# A minibinder against a minor capsid protein

The site on this minor capsid protein posed a mixed chemical problem. Nonpolar helical surfaces needed covering, an exposed strand edge offered backbone hydrogen bonds, and charged and aromatic side chains lay between and around them.

Target sequence: MRMRVVDVDVERCKDKVSNAVEAALGIVAENVLADCKTYVPYDSGALQGSSTTRQTGNAAYVEWGAGDAAAYARVQYYSTHNHNTLQNALHAPNACDHWYDRCAGVRGNAWQQMFAKVLGEKVGGAW

Starting binder, 94 residues: SEEEEESEEEILEALIEALIEILKERFGVPEEEIEKLIENAKDPKEAFELLADALFRKMPPGPPIASDDSVVVELNLEDDDNPRESLNENKEDD

A model of the two together, with the target as the first chain:
């Protein structure tokens, strides 16, 4: 019995890569949410507790304000507030409005590197 | 009769070609740009990683969506570039 691997079908590889990208985006989204934690304003923890990721087909999403907290999340994100509070100092020392944009400025390269690593692991294992 | 294994290198080259085709066909990355990325790679694994980095940069972080939803950031590989194309479902009947 003899197997030839050299005849790898590029079209099947395109499907494999596309599926691996979907998985990698989900993992990156989870890390975006985790990295943002110290940037999300903290009072009772409700905004932080309303955060989640989800994945639908070709896209991954990071969300703050799921459920009853949606209006609060939008107000905190888009309006300037005083974040110099004891609760922020203890739980969210980088608290700010537009917290995703701020975190992305710091961690964006790390997320890019994570995507490439996870993609390689998903499509070829540890070659 | 014996077993001759094809190299993992040939499999990796097929994966690289697949990634190149995705970048060209779905994201419109110019061939010249792809050639520069591959030209500087030390080996096929580095070439794959550089192409994967380029692919990630083609996924624009959209502005947070402000509807009935909260604050949402989308990471979307296959979002094409028709952000303002209207669908009847999403607009008034005018």
């Amino acid at each position: 019995m003899r197997m030839r691997v050299v005849d790898v079908d590029v079209e099947r590889c395109k499907d494999k890569v596309s599926n691996a990208v979907e998985a990698a985006l989900g993992i990156v989204a989870e890390n975006v949410l985790a990295d943002c934690k110290t940037y999300v304003p903290y009072d009772s923890g409700a905004l932080q507790g309303s955060s989640t990721t989800r994945q639908t087909g070709n896209a991954a999403y990071v969300e703050w304000g799921a459920g009853d907290a949606a209006a609060y999340a939008r107000v905190q994100y888009y309006s300037t507030h005083n974040h110099n509070t004891l609760q922020n100092a203890l739980h969210a020392p980088n608290a700010c409005d537009h917290w995703y944009d701020r975190c992305a400025g710091v961690r964006g390269n790390a997320w890019q590197q994570m995507f490439a690593k996870v993609l390689g692991e998903k499509v070829g294992g540890a070659w | 009769s014996e077993e001759e294994e094809e190299s993992e290198e040939e499999i990796l080259e097929a994966l690289i070609e697949a990634l190149i085709e995705i970048l060209k066909e779905r994201f419109g990355v110019p061939e010249e740009e792809i050639e520069k990325l591959i030209e500087n790679a030390k080996d096929p694994k580095e070439a794959f990683e550089l192409l994967a980095d380029a692919l990630f940069r083609k996924m624009p972080p959209g502005p947070p969506i402000a509807s009935d939803d909260s604050v949402v950031v989308e990471l979307n590989l296959e979002d094409d570039d028709n952000p303002r194309e209207s669908l009847n479902e999403n607009k008034e009947d005018d």

All structures were modelled, and outcomes were assigned from computed interfaces rather than affinity measurements. The starting binder laid helices 1 and 3 against the target's helices, and a long loop led to a strand paired with the target's own. Each trial made replacements in the parent sequence, the best binder at that point, and was compared with it.

## The strand and nearby loops

Trial 1 tested E6Y/V71H, which was expected to bind more weakly. Binder Glu6 had no lasting contact, whereas Val71 paired its backbone with target Trp64 and packed against Trp64, Ala73, Arg74 and Tyr77. Polar histidine may have suited that pocket poorly, but the variant could not be placed reliably.

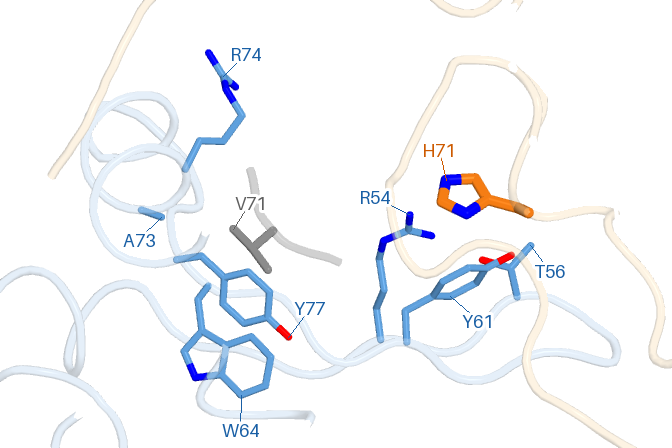
V71H, overlaid on the parent's pose near target Trp64, Arg74 and Tyr77, with the old side chain gray, the new one orange and target residues blue. Only one of the repeated predictions is pictured each time, with dashes for its possible hydrogen bonds; the discussion ignores those that don't recur across predictions.

In trial 2, K45R/P61V lowered predicted binding. Binder Lys45 had rested on target Trp127, and Pro61 on target Tyr100. Arginine preserved the charge while valine removed proline's backbone restraint, but without a dependable pose neither could be blamed.

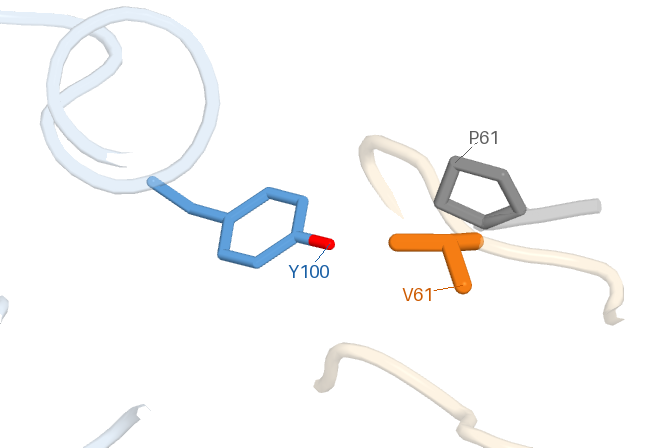
P61V beside target Tyr100.

In trial 3, A66G/S67P was predicted to hinder binding. Binder Ala66 had no persistent contact, and the Ser67 backbone hydrogen-bonded to target Arg74. Flexible glycine beside rigid proline could have reshaped the loop, although the variant's placement was uncertain.

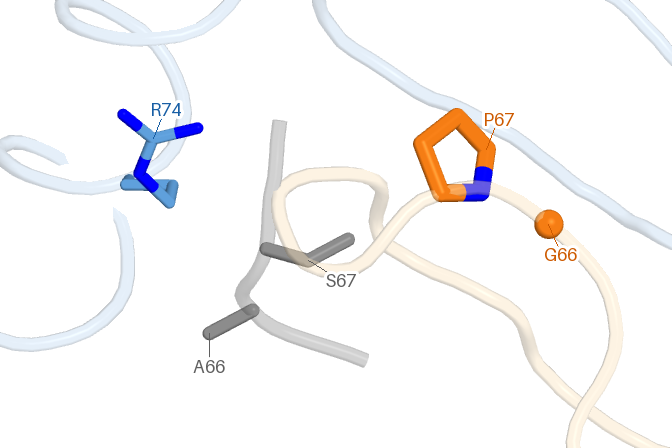
A66G/S67P, overlaid on the parent's pose near target Arg74.

For trial 4, the model said S70G/V71H weakened the interface. Binder Ser70 had hydrogen-bonded to target Glu63 and packed against Gly65. No trustworthy pose emerged, and this second setback with His71 cast suspicion on the histidine.

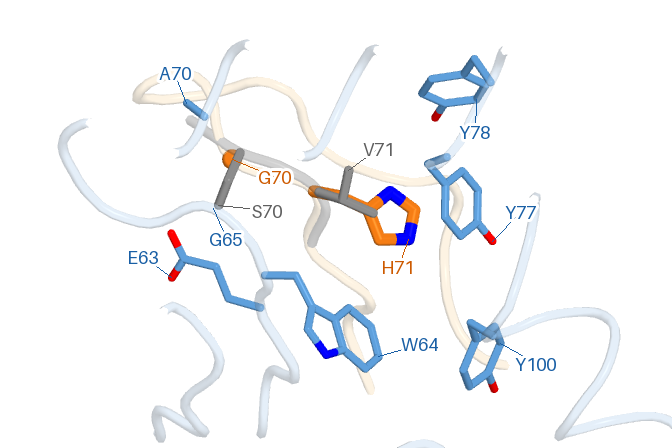
S70G/V71H near target Glu63, Trp64 and Tyr77.

With E21Q/V73D, in trial 5, the binder was predicted to grip worse. Its Glu21 had lain against target Lys14, while Val73 paired with target Val62 and packed on Tyr100. Burying an aspartate there would plausibly be costly, though the new contacts were unresolved.

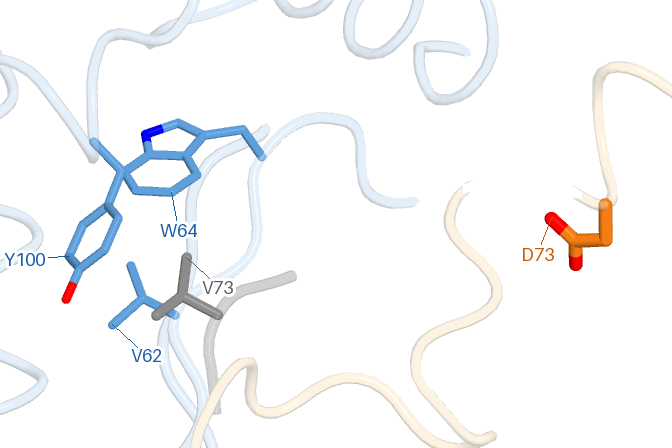
V73D, overlaid on the parent's pose near target Val62, Trp64 and Tyr100.

## The helical face

In trial 6, the E6I/A52S variant was expected to bind less tightly. Binder position 6 had been free of steady contacts, but Ala52 sat against target Ala116. A hydroxyl may have been unwelcome at that nonpolar junction; no reliable pose was available to check.

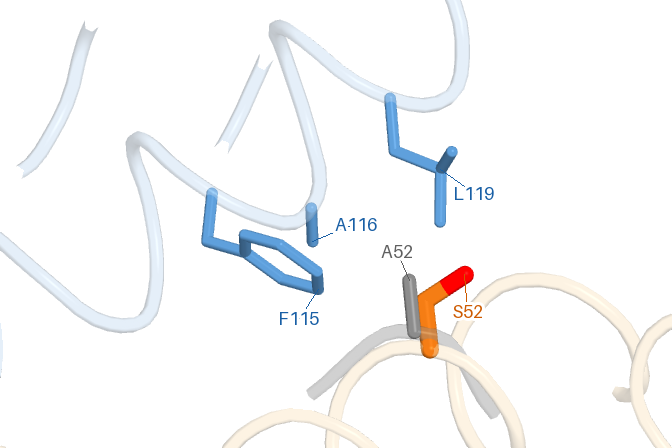
A52S near target Phe115, Ala116 and Leu119.

Trial 7 introduced I22V/E25K, which reduced predicted binding. Binder Ile22 had packed on target Val17, and Glu25 had formed a salt bridge with target Lys14. Shortening one and reversing the other's charge could have hurt both contacts, but the pose remained undetermined.

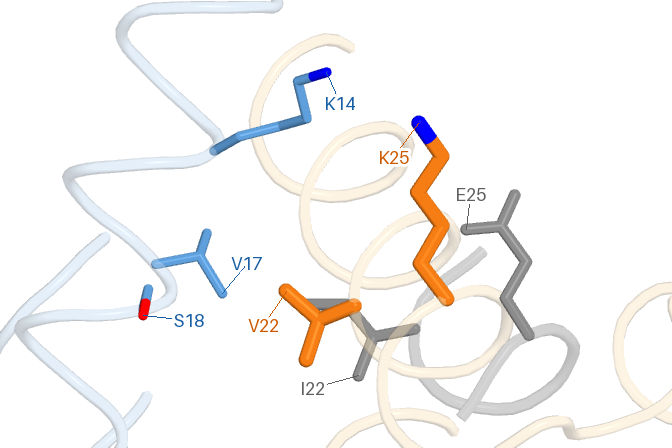
I22V/E25K near target Lys14, Val17 and Ser18.

## The strand and the turn before it

In trial 8, A14L/V71A was predicted to hinder binding severely. Binder Ala14 had only grazed target Val10 and Cys13. Leucine might have crowded them, and Ala71 might have underfilled the pocket at target Trp64, but no credible pose distinguished these explanations.

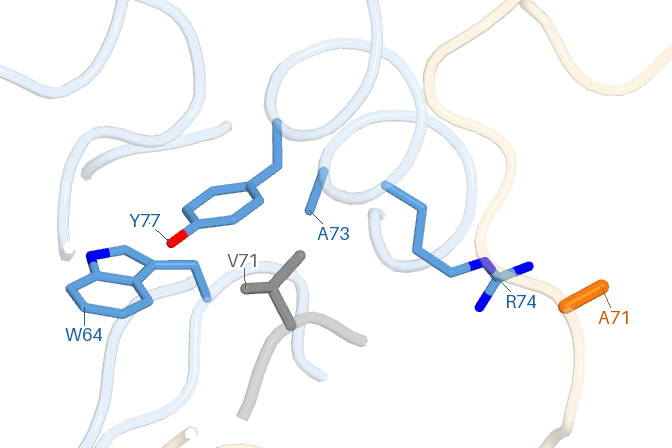
V71A, overlaid on the parent's pose near target Trp64, Ala73, Arg74 and Tyr77.

For trial 9, the model said V72K/V73I left the interface about as strong. Binder Val72 had packed on target Tyr61 and Glu63, whereas Lys72 merely brushed Val62 and Glu63. Ile73, branched and nonpolar like valine, kept the pairing with target Val62 and the contact with Tyr100. The starting design remained the parent sequence.

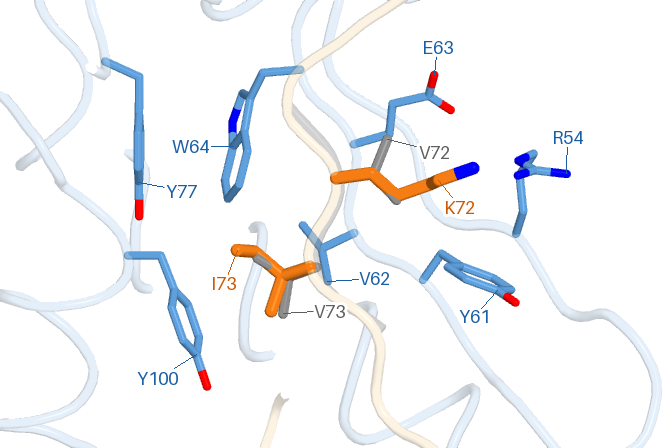
V72K/V73I near target Tyr61, Val62, Glu63 and Tyr100.

With E2S/S70G, in trial 10, the binder was predicted to grip far better. Its position 2 made no steady contact either way. Gly70 gave up serine's hydrogen bond to target Glu63 and lightly touched target Trp64, Ala70, Ala73 and Arg74. Meanwhile, binder Met59 gained packing on target Val21, Pro64 on Tyr100, and Ala66 on Arg74.

Glycine may have let the turn settle more closely, a benefit that His71 could have masked in trial 4. Neither replacement was isolated, and both entered the parent sequence.

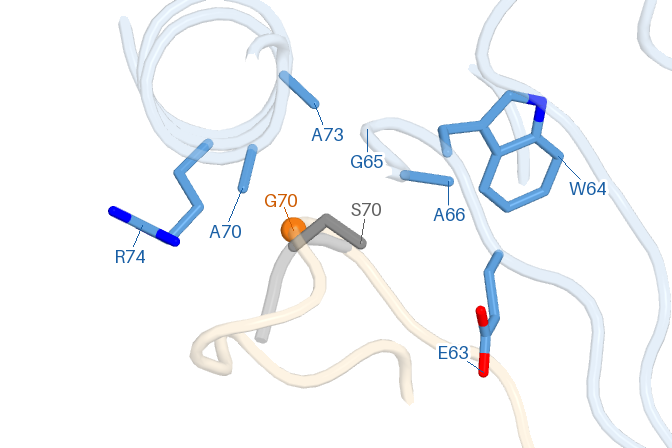
S70G near target Glu63, Trp64, Ala70 and Arg74.

## Helix 3 and the strand pocket

In trial 11, the E6Y/D53Q variant was expected to bind more tightly. Binder Asp53 had simply packed on target Gln112; Gln53 also hydrogen-bonded to it and reached Gln113. The longer, neutral amide plausibly suited this polar patch, although binder Leu77 lost its backbone bond to target Asn58. Tyr6 made no steady contact, leaving its contribution unclear. Both replacements were carried forward.

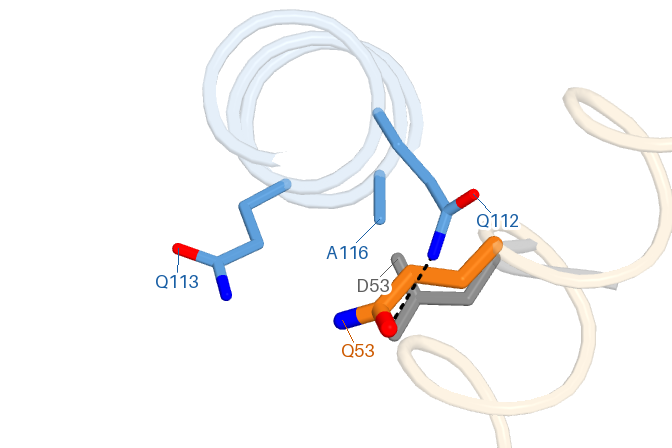
D53Q near target Gln112, Gln113 and Ala116.

In trial 12, E49N/V71L held predicted binding steady. Binder position 49 stayed at the fringe, near target Ala116. Leu71 kept the backbone bond and the packing on target Trp64 and Tyr77, trading Ala73 and Arg74 for Tyr78 and Trp99. The binder's loop lost backbone bonds to target Tyr78 and Arg74, while its Leu77 regained the bond to Asn58. The pocket apparently accepted another aliphatic side chain, but the parent sequence stood.

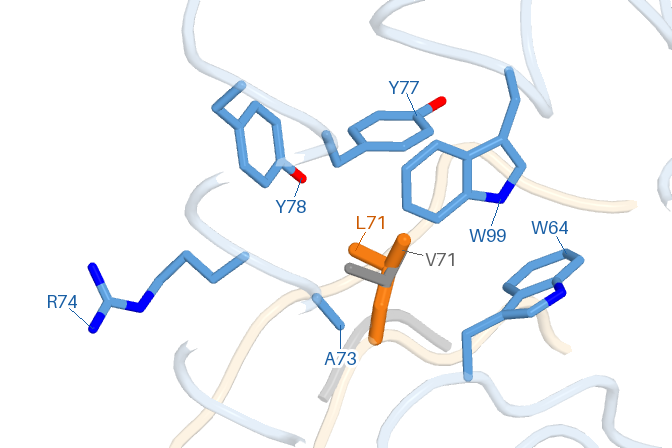
V71L near target Trp64, Tyr77, Tyr78 and Trp99.

In trial 13, L55I/V71K was predicted to hinder binding greatly. Binder Ile55 retained leucine's contact with target Phe115 and added Val21, but Lys71 lost all of valine's steady contacts. The pose shifted, and binder Gln53 lost its hydrogen bond to target Gln112. A charge in the largely nonpolar pocket seemed the likelier cause.

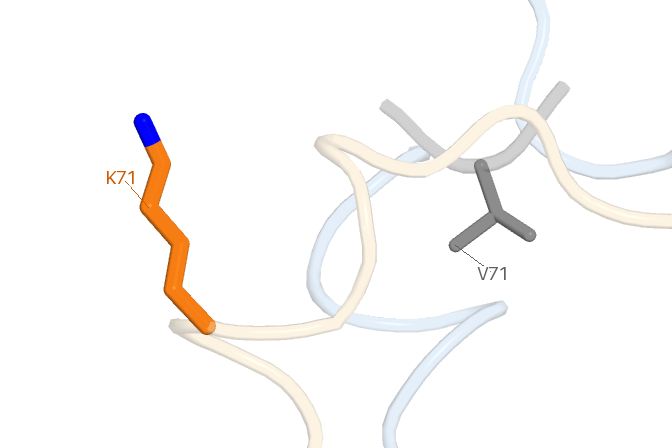
V71K, with the parent overlaid on the variant's pose.

## Helix 1, the long loop and the strand

For trial 14, the model said A18V/G70E weakened the interface sharply. Binder Val18 added target Val17 to alanine's contacts with Cys13 and Lys14, yet binder Ile22 lost its packing on Lys14 and Val17, and Glu25 lost its salt bridge. Glu70 brought a negative charge beside target Glu63. Wedging of the helix, repulsion at the turn, or both could have been responsible.

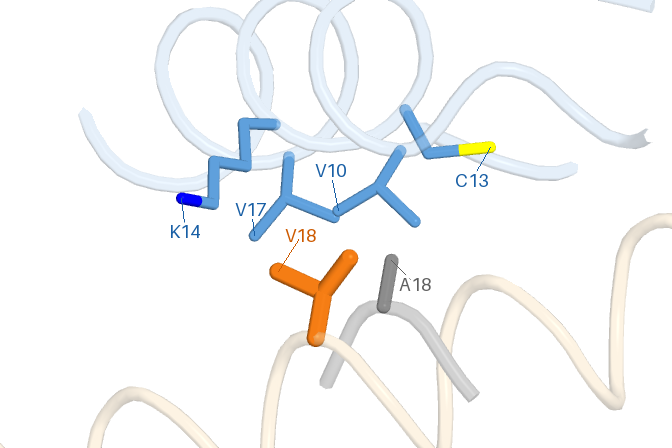
A18V near target Val10, Cys13, Lys14 and Val17.

With P64L/L75H, in trial 15, the binder was predicted to grip worse. Its Leu64 kept the backbone bond to target Tyr78 but lost proline's packing on Tyr77 and Tyr100. His75 likewise remained paired with target Ala60 but lost leucine's packing on Leu25, Val28 and Ala29. Hydrogen bonds gained elsewhere apparently could not compensate for the lost nonpolar contact.

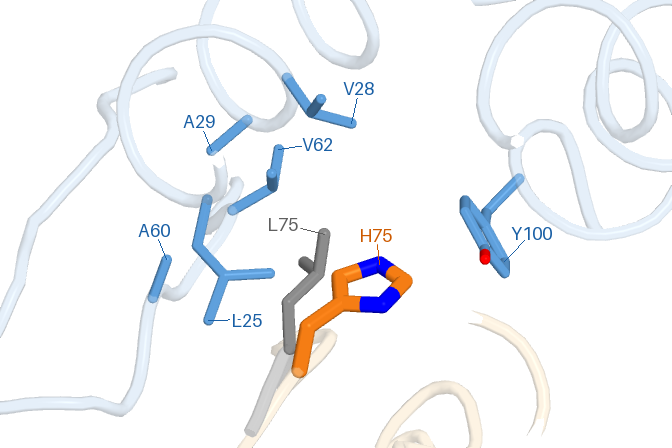
L75H near target Leu25, Val28, Ala29 and Ala60.

In trial 16, the L19V/P64Y variant was expected to bind more weakly. Binder Val19 packed on target Val17, which leucine had only skimmed. Tyr64, however, held none of proline's contacts, and binder Ala66 came away from target Arg74 and Tyr78. Together with trial 15, this suggested that proline's compact ring fitted the tyrosines and shaped the loop.

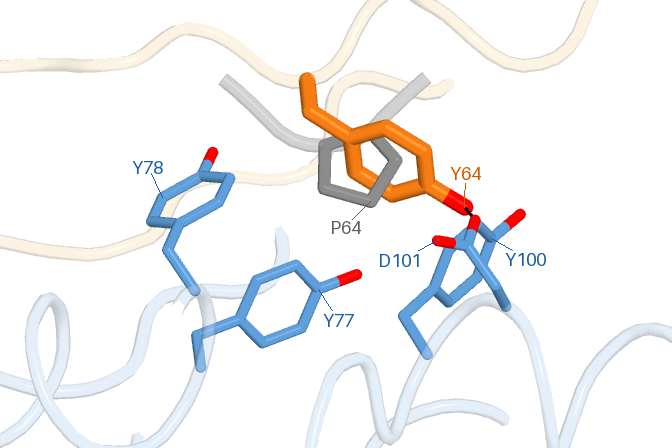
P64Y near target Tyr77, Tyr78 and Tyr100.

Trial 17 combined A66G/V73I, which lowered predicted binding. Binder Ala66 had packed on target Arg74 and Tyr78, which glycine scarcely reached. Ile73 kept valine's contacts and added target Trp64. Since Ile73 had been tolerated in trial 9, the missing methyl group or a looser loop was the more probable cause.

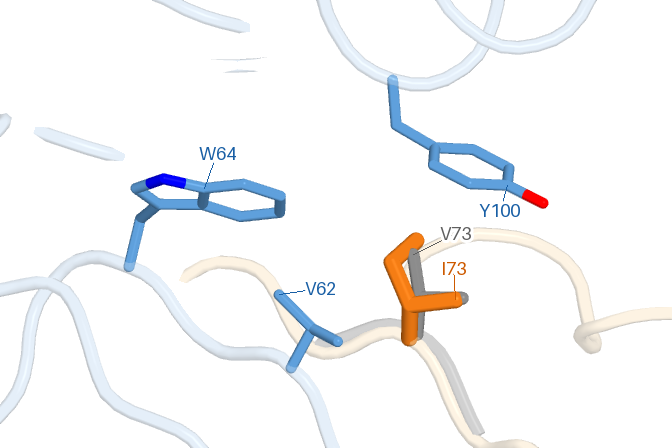
V73I near target Val62, Trp64 and Tyr100.

## The whole interface

The best design came from trial 11 and carried E2S/E6Y/D53Q/S70G. It was predicted to bind far better than the start, with a confidently modelled interface.

Final binder: SSEEEYSEEEILEALIEALIEILKERFGVPEEEIEKLIENAKDPKEAFELLAQALFRKMPPGPPIASDDGVVVELNLEDDDNPRESLNENKEDD

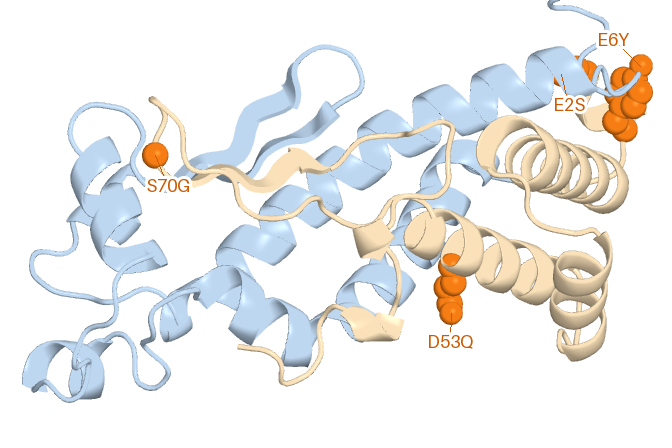
The final complex, with the target pale blue, the binder pale orange and side chains that differ from the start as orange spheres.

The predictions favored a binder strand paired with target Ala60, Val62 and Trp64 and anchored by aliphatic side chains: valine or leucine at binder position 71, valine or perhaps isoleucine at 73, and leucine at 75. Variants with histidine, lysine or alanine at 71, aspartate at 73, or histidine at 75 all fared worse. In the binder's loop, they favored Pro64 against the target's tyrosines, Ala66 against target Arg74, and glycine rather than an acid at 70, near target Glu63.

On the helical face, they favored small binder residues at 18 and 52, Ile22 on target Val17, Glu25 opposite target Lys14, and a neutral amide at 53 for target Gln112. Binder Phe48, Phe56 and Met59 covered the nonpolar surface around target Leu25, Phe115 and Leu119 but were never varied. Because replacements always came in pairs, each single-position preference remained an inference.